# Designing a minibinder for an Acetobacter DUF934 protein

The binder covers a surface where an arginine-bearing loop and several helical stretches present positive charges beside exposed leucines and a phenylalanine. That surface belongs to a DUF934 domain-containing protein from Acetobacter, of which the sequence shown may be a single domain.

Target: MPLVDQNGRPVRETWQATDIPPASGHNLLLPFQVARDMSPTELTRIAPIGLRVDGNTAFDQIVPILAYVGMVVISFPSFRDGRGFTLATTLRRHGFSGELRASGSILPDQLAALRQCGFSSIETPPAHPPAQWQAAASSFSEARPLLKHLLAQRSSVK

Starting binder, 93 residues: SERRRRRFRRFLRRNLDKIERLSRRMGIPLREAVYRLIRAAEYAYRDLGPDDDDFDLSELDEGELEYIAHLFNFEPGDYSGEEAEELIREARR

Predicted structure:
């Protein structure tokens, strides 16, 4: 998936996704469930790690391993799901200074809201390639118009 | 308008538990969460016009309300809690 920063500019992937952590390595992106079960000794050998989480992942469950983490990817099952935004703001308030990446069902019109919550990079979904994110950054797009789309879909008036 | 205010009061009474949960997750006071939802309702009516479609926040689930609350974040100092506090007191009666 092509990456862009919060200004829609292409960025290089430096993390390697794996479901099975090797005994050594660096910049490994792990599912939260895998990293949660690793000992401090194991985590020290491969730090910094990346974590893949979603809005259902409680911040308190992340805290014990956060010292080993250089990047968090928050997966959005729907652009309408506010829990990922909450997790992002909670991570930043806690002092997490690493890369915070949005992935999944996200829209370029949300770029301003994602930035405001502390996201620094975006895994661009196939439906919204990098050019759309760059255009959103340049036009000062705002996610508030999406409120009308959300409500209109429910009313079937459209 | 008075019609829109009555609709919001009904929404709040019926959904107070959801709004309390999302305010705790977001780490904001309940009155602030309520005020953000007031602003979202006012925003929707402004752009739809005063006589356009009735919209009903009651159709949104907790995650969608949480999303809207993020869209309508305050700067410190722009917030008055009095209207939100009164609506909360009414909803709890």
């Amino acid at each position: 998936m092509p990456l862009v920063d919060q200004n829609g500019r292409p960025v290089r992937e430096t993390w390697q996704a794996t479901d099975i952590p090797p005994a050594s390595g660096h910049n490994l992106l792990l599912p939260f469930q895998v990293a949660r079960d690793m000992s401090p000794t194991e985590l020290t050998r491969i730090a910094p790690i990346g974590l893949r989480v979603d809005g259902n992942t409680a911040f308190d469950q992340i805290v014990p391993i956060l010292a080993y983490v250089g990047m968090v990817v928050i997966s959005f099952p729907s652009f309408r799901d506010g829990r990922g935004f909450t997790l992002a703001t909670t991570l930043r308030r806690h002092g997490f200074s690493g890369e915070l990446r949005a992935s999944g069902s996200i829209l370029p019109d949300q770029l301003a809201a994602l930035r405001q919550c502390g996201f620094s990079s975006i895994e661009t979904p196939p439906a919204h390639p990098p050019a759309q994110w760059q255009a959103a950054a340049s036009s000062f797009s705002e996610a508030r118009p999406l409120l009308k789309h959300l409500l209109a879909q429910r009313s079937s008036v459209k | 308008s008075e019609r829109r205010r009555r609709r919001f009061r009904r929404f709040l009474r019926r959904n107070l538990d959801k709004i309390e949960r999302l305010s705790r997750r977001m780490g904001i006071p309940l009155r602030e969460a309520v005020y953000r939802l007031i602003r979202a309702a006012e925003y929707a009516y402004r752009d739809l016009g005063p006589d356009d479609d009735d919209f009903d926040l009651s159709e949104l689930d907790e995650g969608e309300l949480e999303y809207i609350a993020h869209l309508f974040n305050f700067e410190p100092g722009d917030y008055s809690g009095e209207e939100a506090e009164e609506l909360i007191r009414e909803a709890r009666r």

All structures here are computed, and each reported shift in binding is a prediction model's rating of the interface rather than a measurement. Every step changes binder residues in the parent, the best design so far, and is compared with it.

## The central helix and its approaches

Q: Tyr67, in binder helix 3, rests on the target's Arg80 and Phe85 and hydrogen-bonds to its Gln110. What does Tyr67Ala do?

A: Predicted binding is greatly reduced, and the parent stays. Alanine only grazes the target's Arg80, Asp81 and Gly82, the binder shifts, and its Glu64 no longer packs against that arginine. A methyl group offers neither a broad face nor a hydrogen bond, which probably explains the loss.

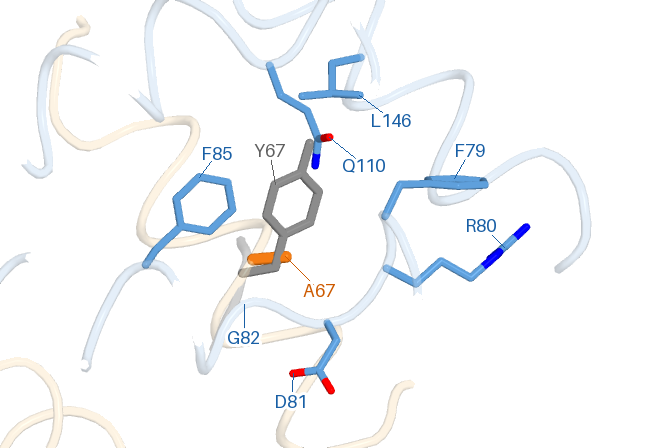
Tyr67Ala near the target's Arg80, Phe85 and Gln110, with the old side chain gray, the new one orange and target residues blue. These views use one predicted model apiece and draw its polar contacts as dashes; the description keeps to bonds found in a majority of the models.

Q: Leu60, in the binder loop before helix 3, lies against the target's Leu150, Leu151 and Arg154. How does Leu60Phe fare?

A: It scores about level with the parent and is not adopted. Phenylalanine meets the same target residues, so the site seems to accept either hydrophobic shape. Elsewhere, binder Leu48 gains packing while binder Asp47 loses its salt bridge to the target's Lys148.

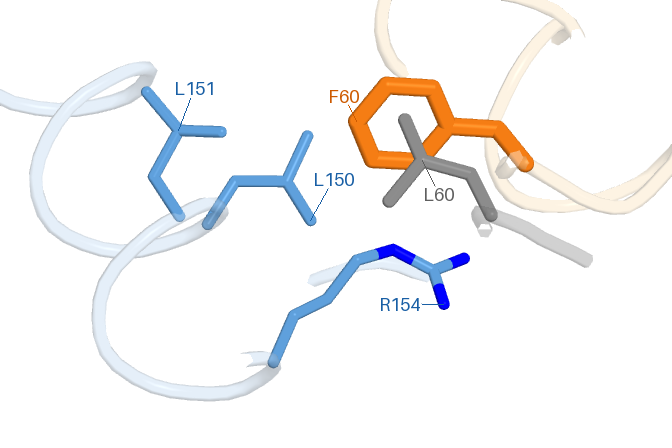
Leu60Phe beside the target's Leu150, Leu151 and Arg154.

Q: Tyr67Val puts a small, branched side chain in place of the binder ring that touches the target's Arg80, Phe85 and Gln110. What follows?

A: The modelled interaction gets much weaker, so tyrosine remains. The binder adopts a different pose, with valine against the target's Phe85, Gln110 and Ala113. Hydrophobic character alone apparently cannot replace tyrosine's reach and hydroxyl.

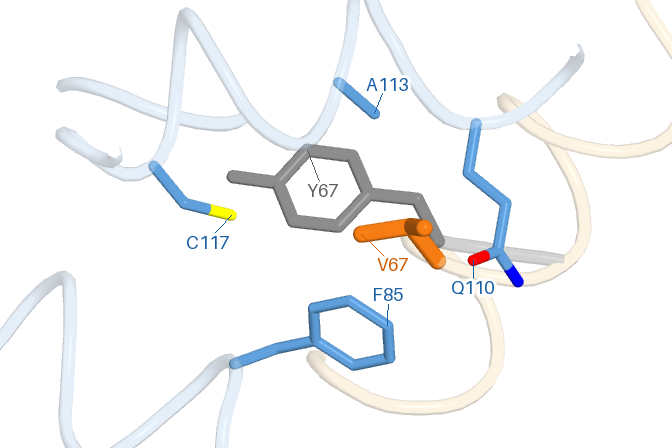
Tyr67Val with the target's Phe85, Gln110 and Ala113, the old binder laid onto the new pose.

Q: Ala40, in binder helix 2, only brushes the target's Leu147. What is the effect of Ala40Met?

A: Predicted binding is essentially unchanged, and alanine stays. Methionine does pack on that leucine, but binder Leu71 loses its backbone hydrogen bond to the target's Arg144 as other contacts rearrange. The gains and losses may cancel.

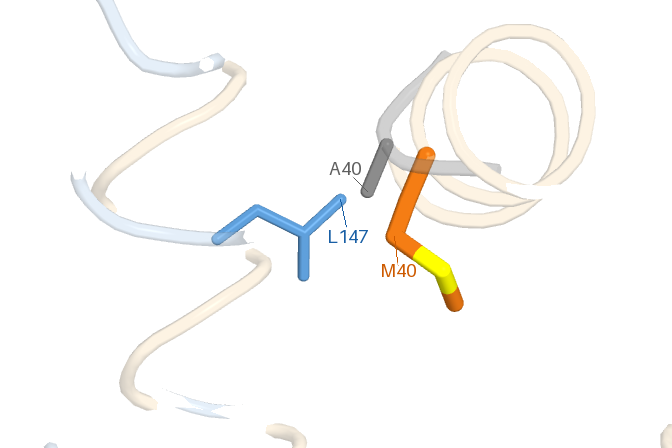
Ala40Met next to the target's Leu147.

Q: Arg25, in binder helix 1, skims the target's Thr86 and Thr90, while binder Tyr67 engages the target's Arg80, Phe85 and Gln110. What comes of Arg25Glu/Tyr67His?

A: The pair scores far below the parent and is dropped. The model cannot place this binder reliably, leaving no new contacts to interpret. Histidine's shorter ring is a plausible cause, given the earlier results at position 67, but the charge reversal at 25 could also contribute.

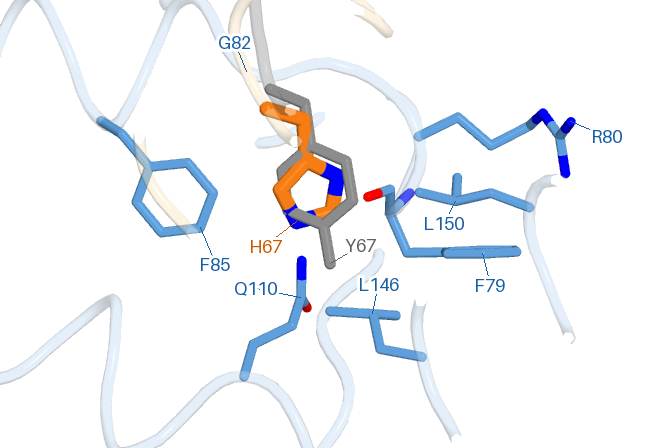
Tyr67His among the target's Arg80, Phe85 and Gln110.

Q: Glu64, in binder helix 3, packs on the target's Arg80 and forms salt bridges with both it and Arg154. What happens with Glu64Ile?

A: Predicted binding falls sharply, and the change is discarded. No dependable pose emerges. Isoleucine cannot pair with either arginine, so the binder has probably lost a link between separate stretches of the target chain.

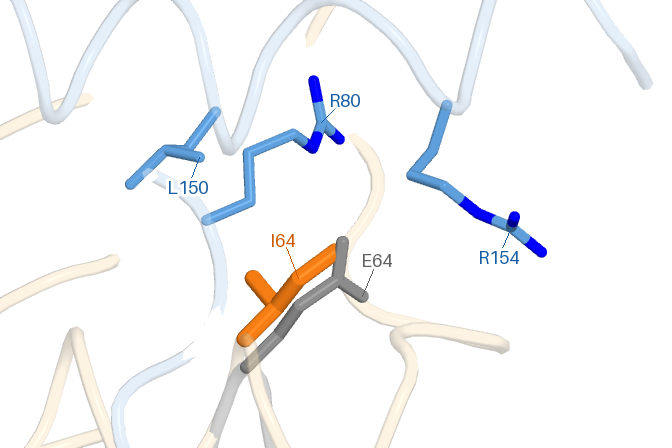
Glu64Ile with the target's Arg80, Leu150 and Arg154.

## The rim and the leucine patch

Q: Asp53, in the binder loop after helix 2, has no lasting contact with the target. How does Asp53Tyr compare?

A: The modelled interaction is about as strong as before, so the parent stands. Tyrosine reaches the target's Ser155, while binder Glu59 stops packing on the target's Arg154. A ring against a small polar residue at the rim may bury too little surface to matter.

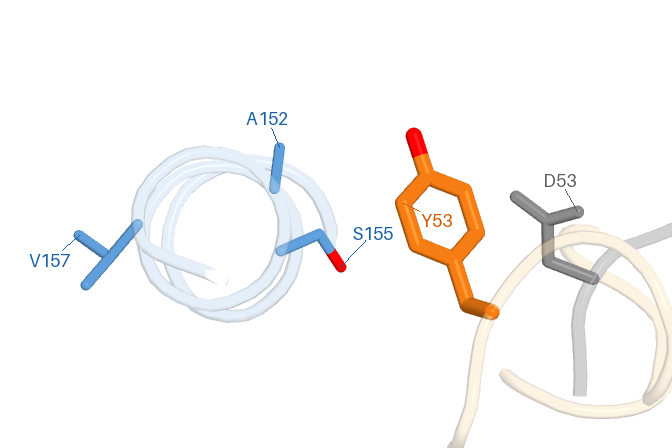
Asp53Tyr near the target's Ala152, Ser155 and Val157.

Q: Met26, in binder helix 1, packs on the target's Thr86, and its backbone hydrogen-bonds to the target's Arg93. Leu71, in helix 3, touches the target's Ala143 and makes a backbone hydrogen bond to its Arg144. What does Met26Arg/Leu71Met give?

A: Predicted binding is much reduced, and neither change is kept. The binder's placement becomes uncertain, so contacts cannot explain the result. The new arginine might be repelled by the target's Arg93, or methionine might fit less well than leucine; this pair cannot separate the possibilities.

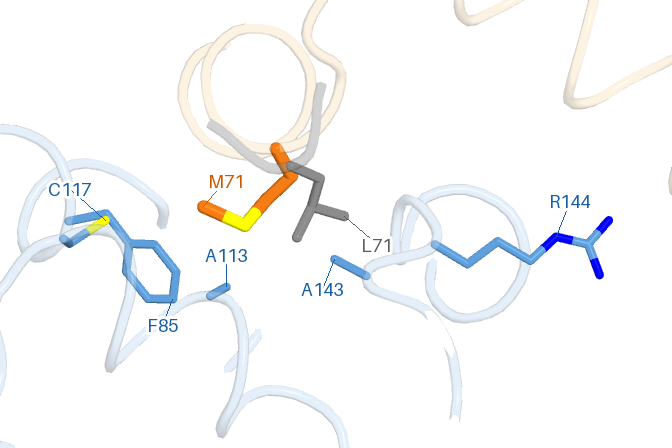
Leu71Met with the target's Phe85, Ala143 and Arg144.

Q: Ile68, in binder helix 3, sits on the target's Leu147 and Leu150. Phe72, just past that helix, sits on the target's Arg144 and Leu147. Where does Ile68Met/Phe72Met land?

A: It scores much the same as the parent, which is retained. The methionines preserve the leucine contacts, although position 72 lets go of the target's Arg144. This patch seems to care more about hydrophobic cover than exact shape.

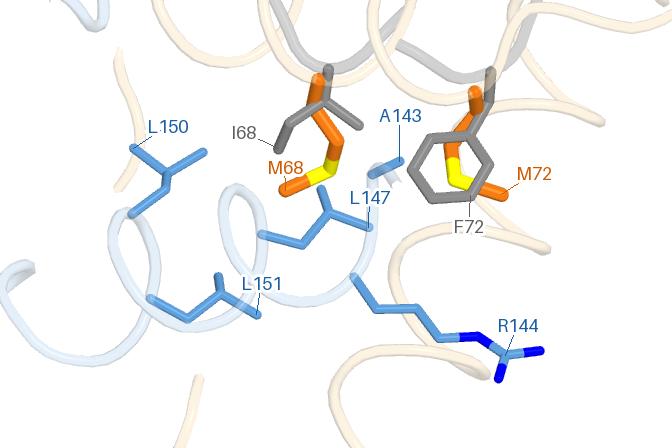
Ile68Met/Phe72Met against the target's Arg144, Leu147 and Leu150.

## Along helix 3

Q: Glu64Asp shortens the binder side chain that lies along the target's Arg80 and pairs with its Arg80 and Arg154. What is the result?

A: The modelled interaction gets weaker, though less drastically than with isoleucine, and glutamate stays. Aspartate keeps both salt bridges but loses the packing on the target's Arg80, and binder Gly63 loses its backbone hydrogen bond to the target's Gly82. Length therefore appears to matter alongside charge.

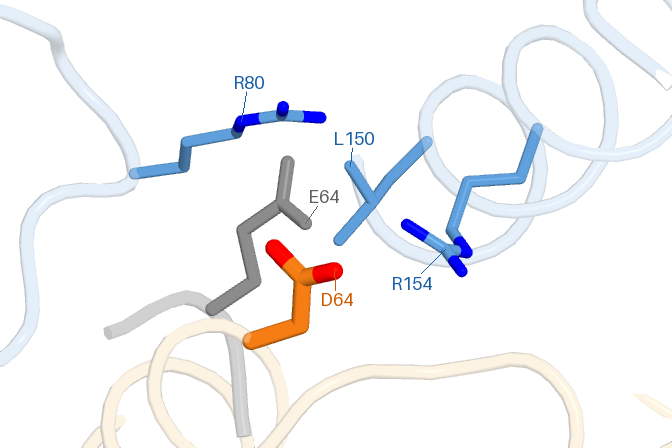
Glu64Asp beside the target's Arg80 and Arg154.

Q: Ala44, in binder helix 2, lightly touches the target's Leu147 and Leu151, while binder Leu71 meets the target's Ala143 and Arg144. What about Ala44Asn/Leu71Lys?

A: This variant scores far below the parent and is set aside. Asparagine lies on the target's Leu147 and lysine on its Leu146, while binder Asp47 loses its salt bridge. Polar groups on leucines, with added positive charge near the target's Arg144, are plausibly costly, but neither change can be blamed individually.

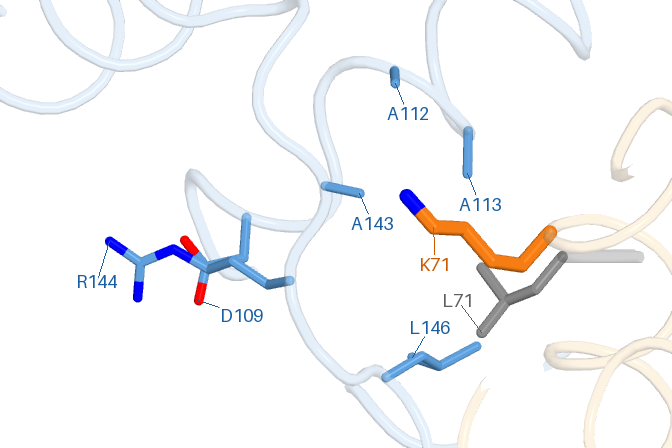
Leu71Lys near the target's Ala143, Arg144 and Leu146.

Q: Asp61, in the loop before binder helix 3, just grazes the target's Arg154, and binder Tyr67 contacts the target's Arg80, Phe85 and Gln110. How does Asp61Gln/Tyr67Ser turn out?

A: Predicted binding drops steeply, leaving the parent in place. The model settles on no trustworthy arrangement. Serine has a hydroxyl but lacks the ring that positions it, which would fit the other results at 67, although the lost charge at 61 may share responsibility.

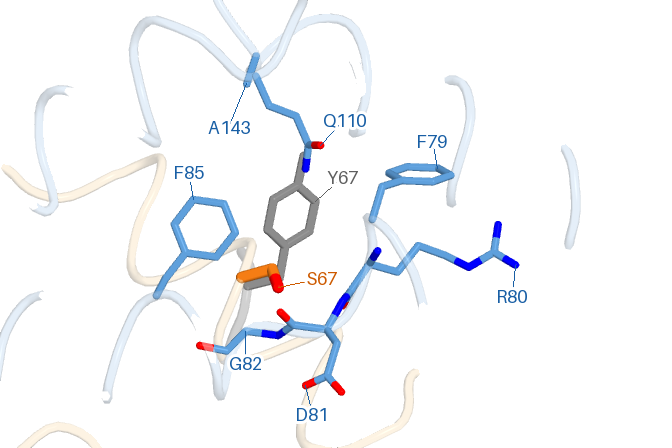
Tyr67Ser laid onto the parent's pose, with the target's Arg80, Phe85 and Gln110.

Q: Gly63, in binder helix 3, makes a backbone-to-backbone hydrogen bond with the target's Gly82. What does Gly63Tyr do?

A: Predicted binding is improved, and this variant becomes the parent. The backbone bond survives, and the ring packs on the target's Asp81 and Arg83. Covering that loop where there was no side chain likely accounts for the gain, even though binder Leu71 loses its hydrogen bond to the target's Arg144.

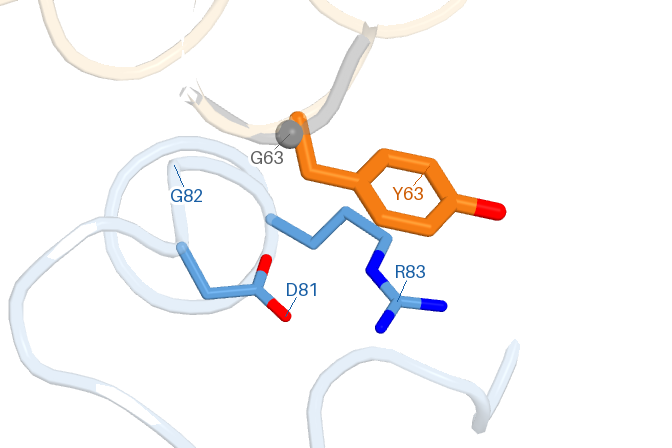
Gly63Tyr with the target's Asp81, Gly82 and Arg83.

## The long loop and helix 4

Q: In the binder's long loop, Pro50 has no stable target contact and Phe55 rests on the target's Leu151. With Tyr63 in place, what does Pro50Met/Phe55Leu bring?

A: The modelled interaction gets stronger, so both changes join the parent. Methionine and leucine each pack on the target's Leu151, and binder Leu71 regains its hydrogen bond to the target's Arg144. Fuller enclosure of Leu151 is a reasonable explanation, but the credit belongs to the pair.

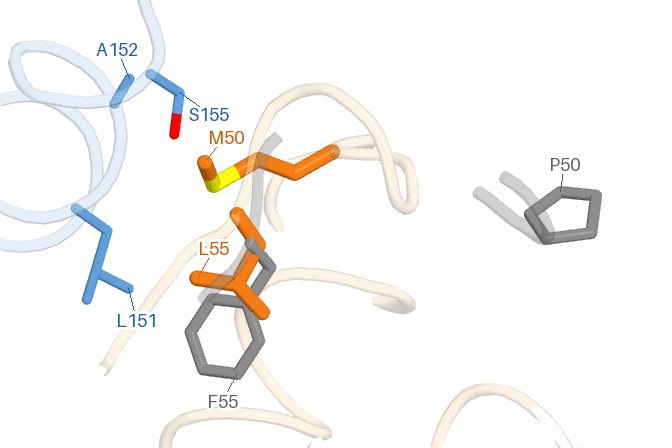
Pro50Met/Phe55Leu beside the target's Leu151, Ala152 and Ser155.

Q: Arg89, in binder helix 4, makes no persistent contact with the target. What is the effect of Arg89Glu?

A: Predicted binding is effectively unchanged, and arginine is retained. Glutamate also stays clear of the target. Some contacts shift elsewhere, but this charge is probably too remote to matter.

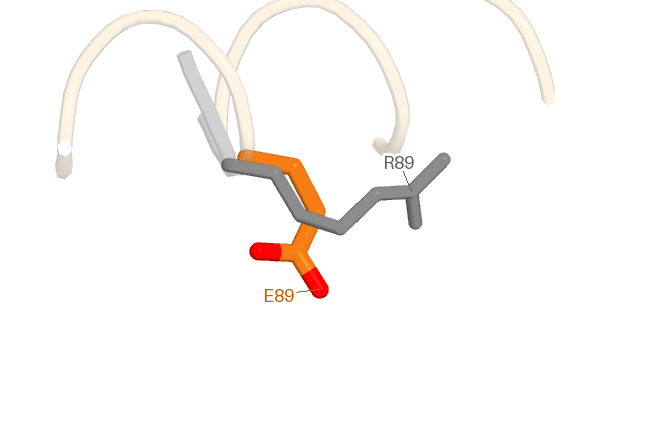
Arg89Glu, with no target residue close enough to be drawn.

## The whole interface

The best design carries Pro50Met/Phe55Leu/Gly63Tyr. It scores above the starting binder, and its interface is predicted with confidence.

Final binder: SERRRRRFRRFLRRNLDKIERLSRRMGIPLREAVYRLIRAAEYAYRDLGMDDDDLDLSELDEYELEYIAHLFNFEPGDYSGEEAEELIREARR

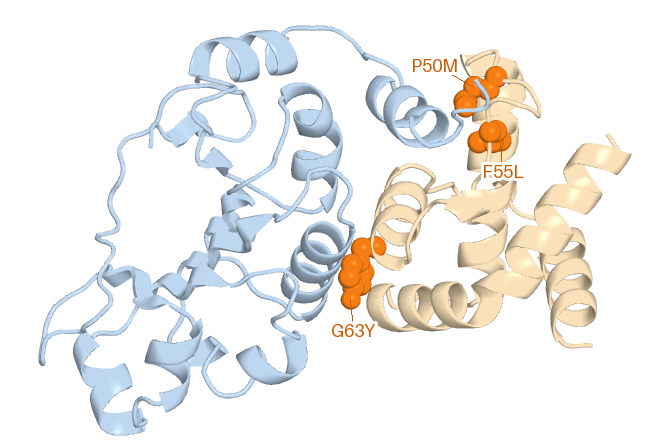
The final complex, with the target pale blue, the binder pale orange and side chains that differ from the start as orange spheres.

The predictions favor an interface built around binder helix 3. Position 67 does best with tyrosine, packed on the target's Arg80 and Phe85 and hydrogen-bonded to its Gln110. Position 64 prefers full-length glutamate, which in the final model packs on the target's Arg80 and Leu150 and pairs with its Arg154. Tyrosine at 63 covers the target's Asp81 and Arg83. Binder Glu66 and His70 hydrogen-bond to the target's Thr86, though neither was varied.

The target's Leu147, Leu150 and Leu151 appear to want hydrophobic partners. Binder positions 60, 68 and 72 tolerate the nonpolar swaps tried, and Met50 together with Leu55 is favored over the original loop. Binder Met26, Ala44 and Leu71 are safest left alone, although they were changed only in pairs.

The predictions argue against shrinking binder Tyr67, against shortening or neutralizing binder Glu64 and, more tentatively, against placing polar or positive groups on the leucine patch. Extra bulk at binder positions 40 and 53, or a charge reversal at 89, brings no predicted benefit.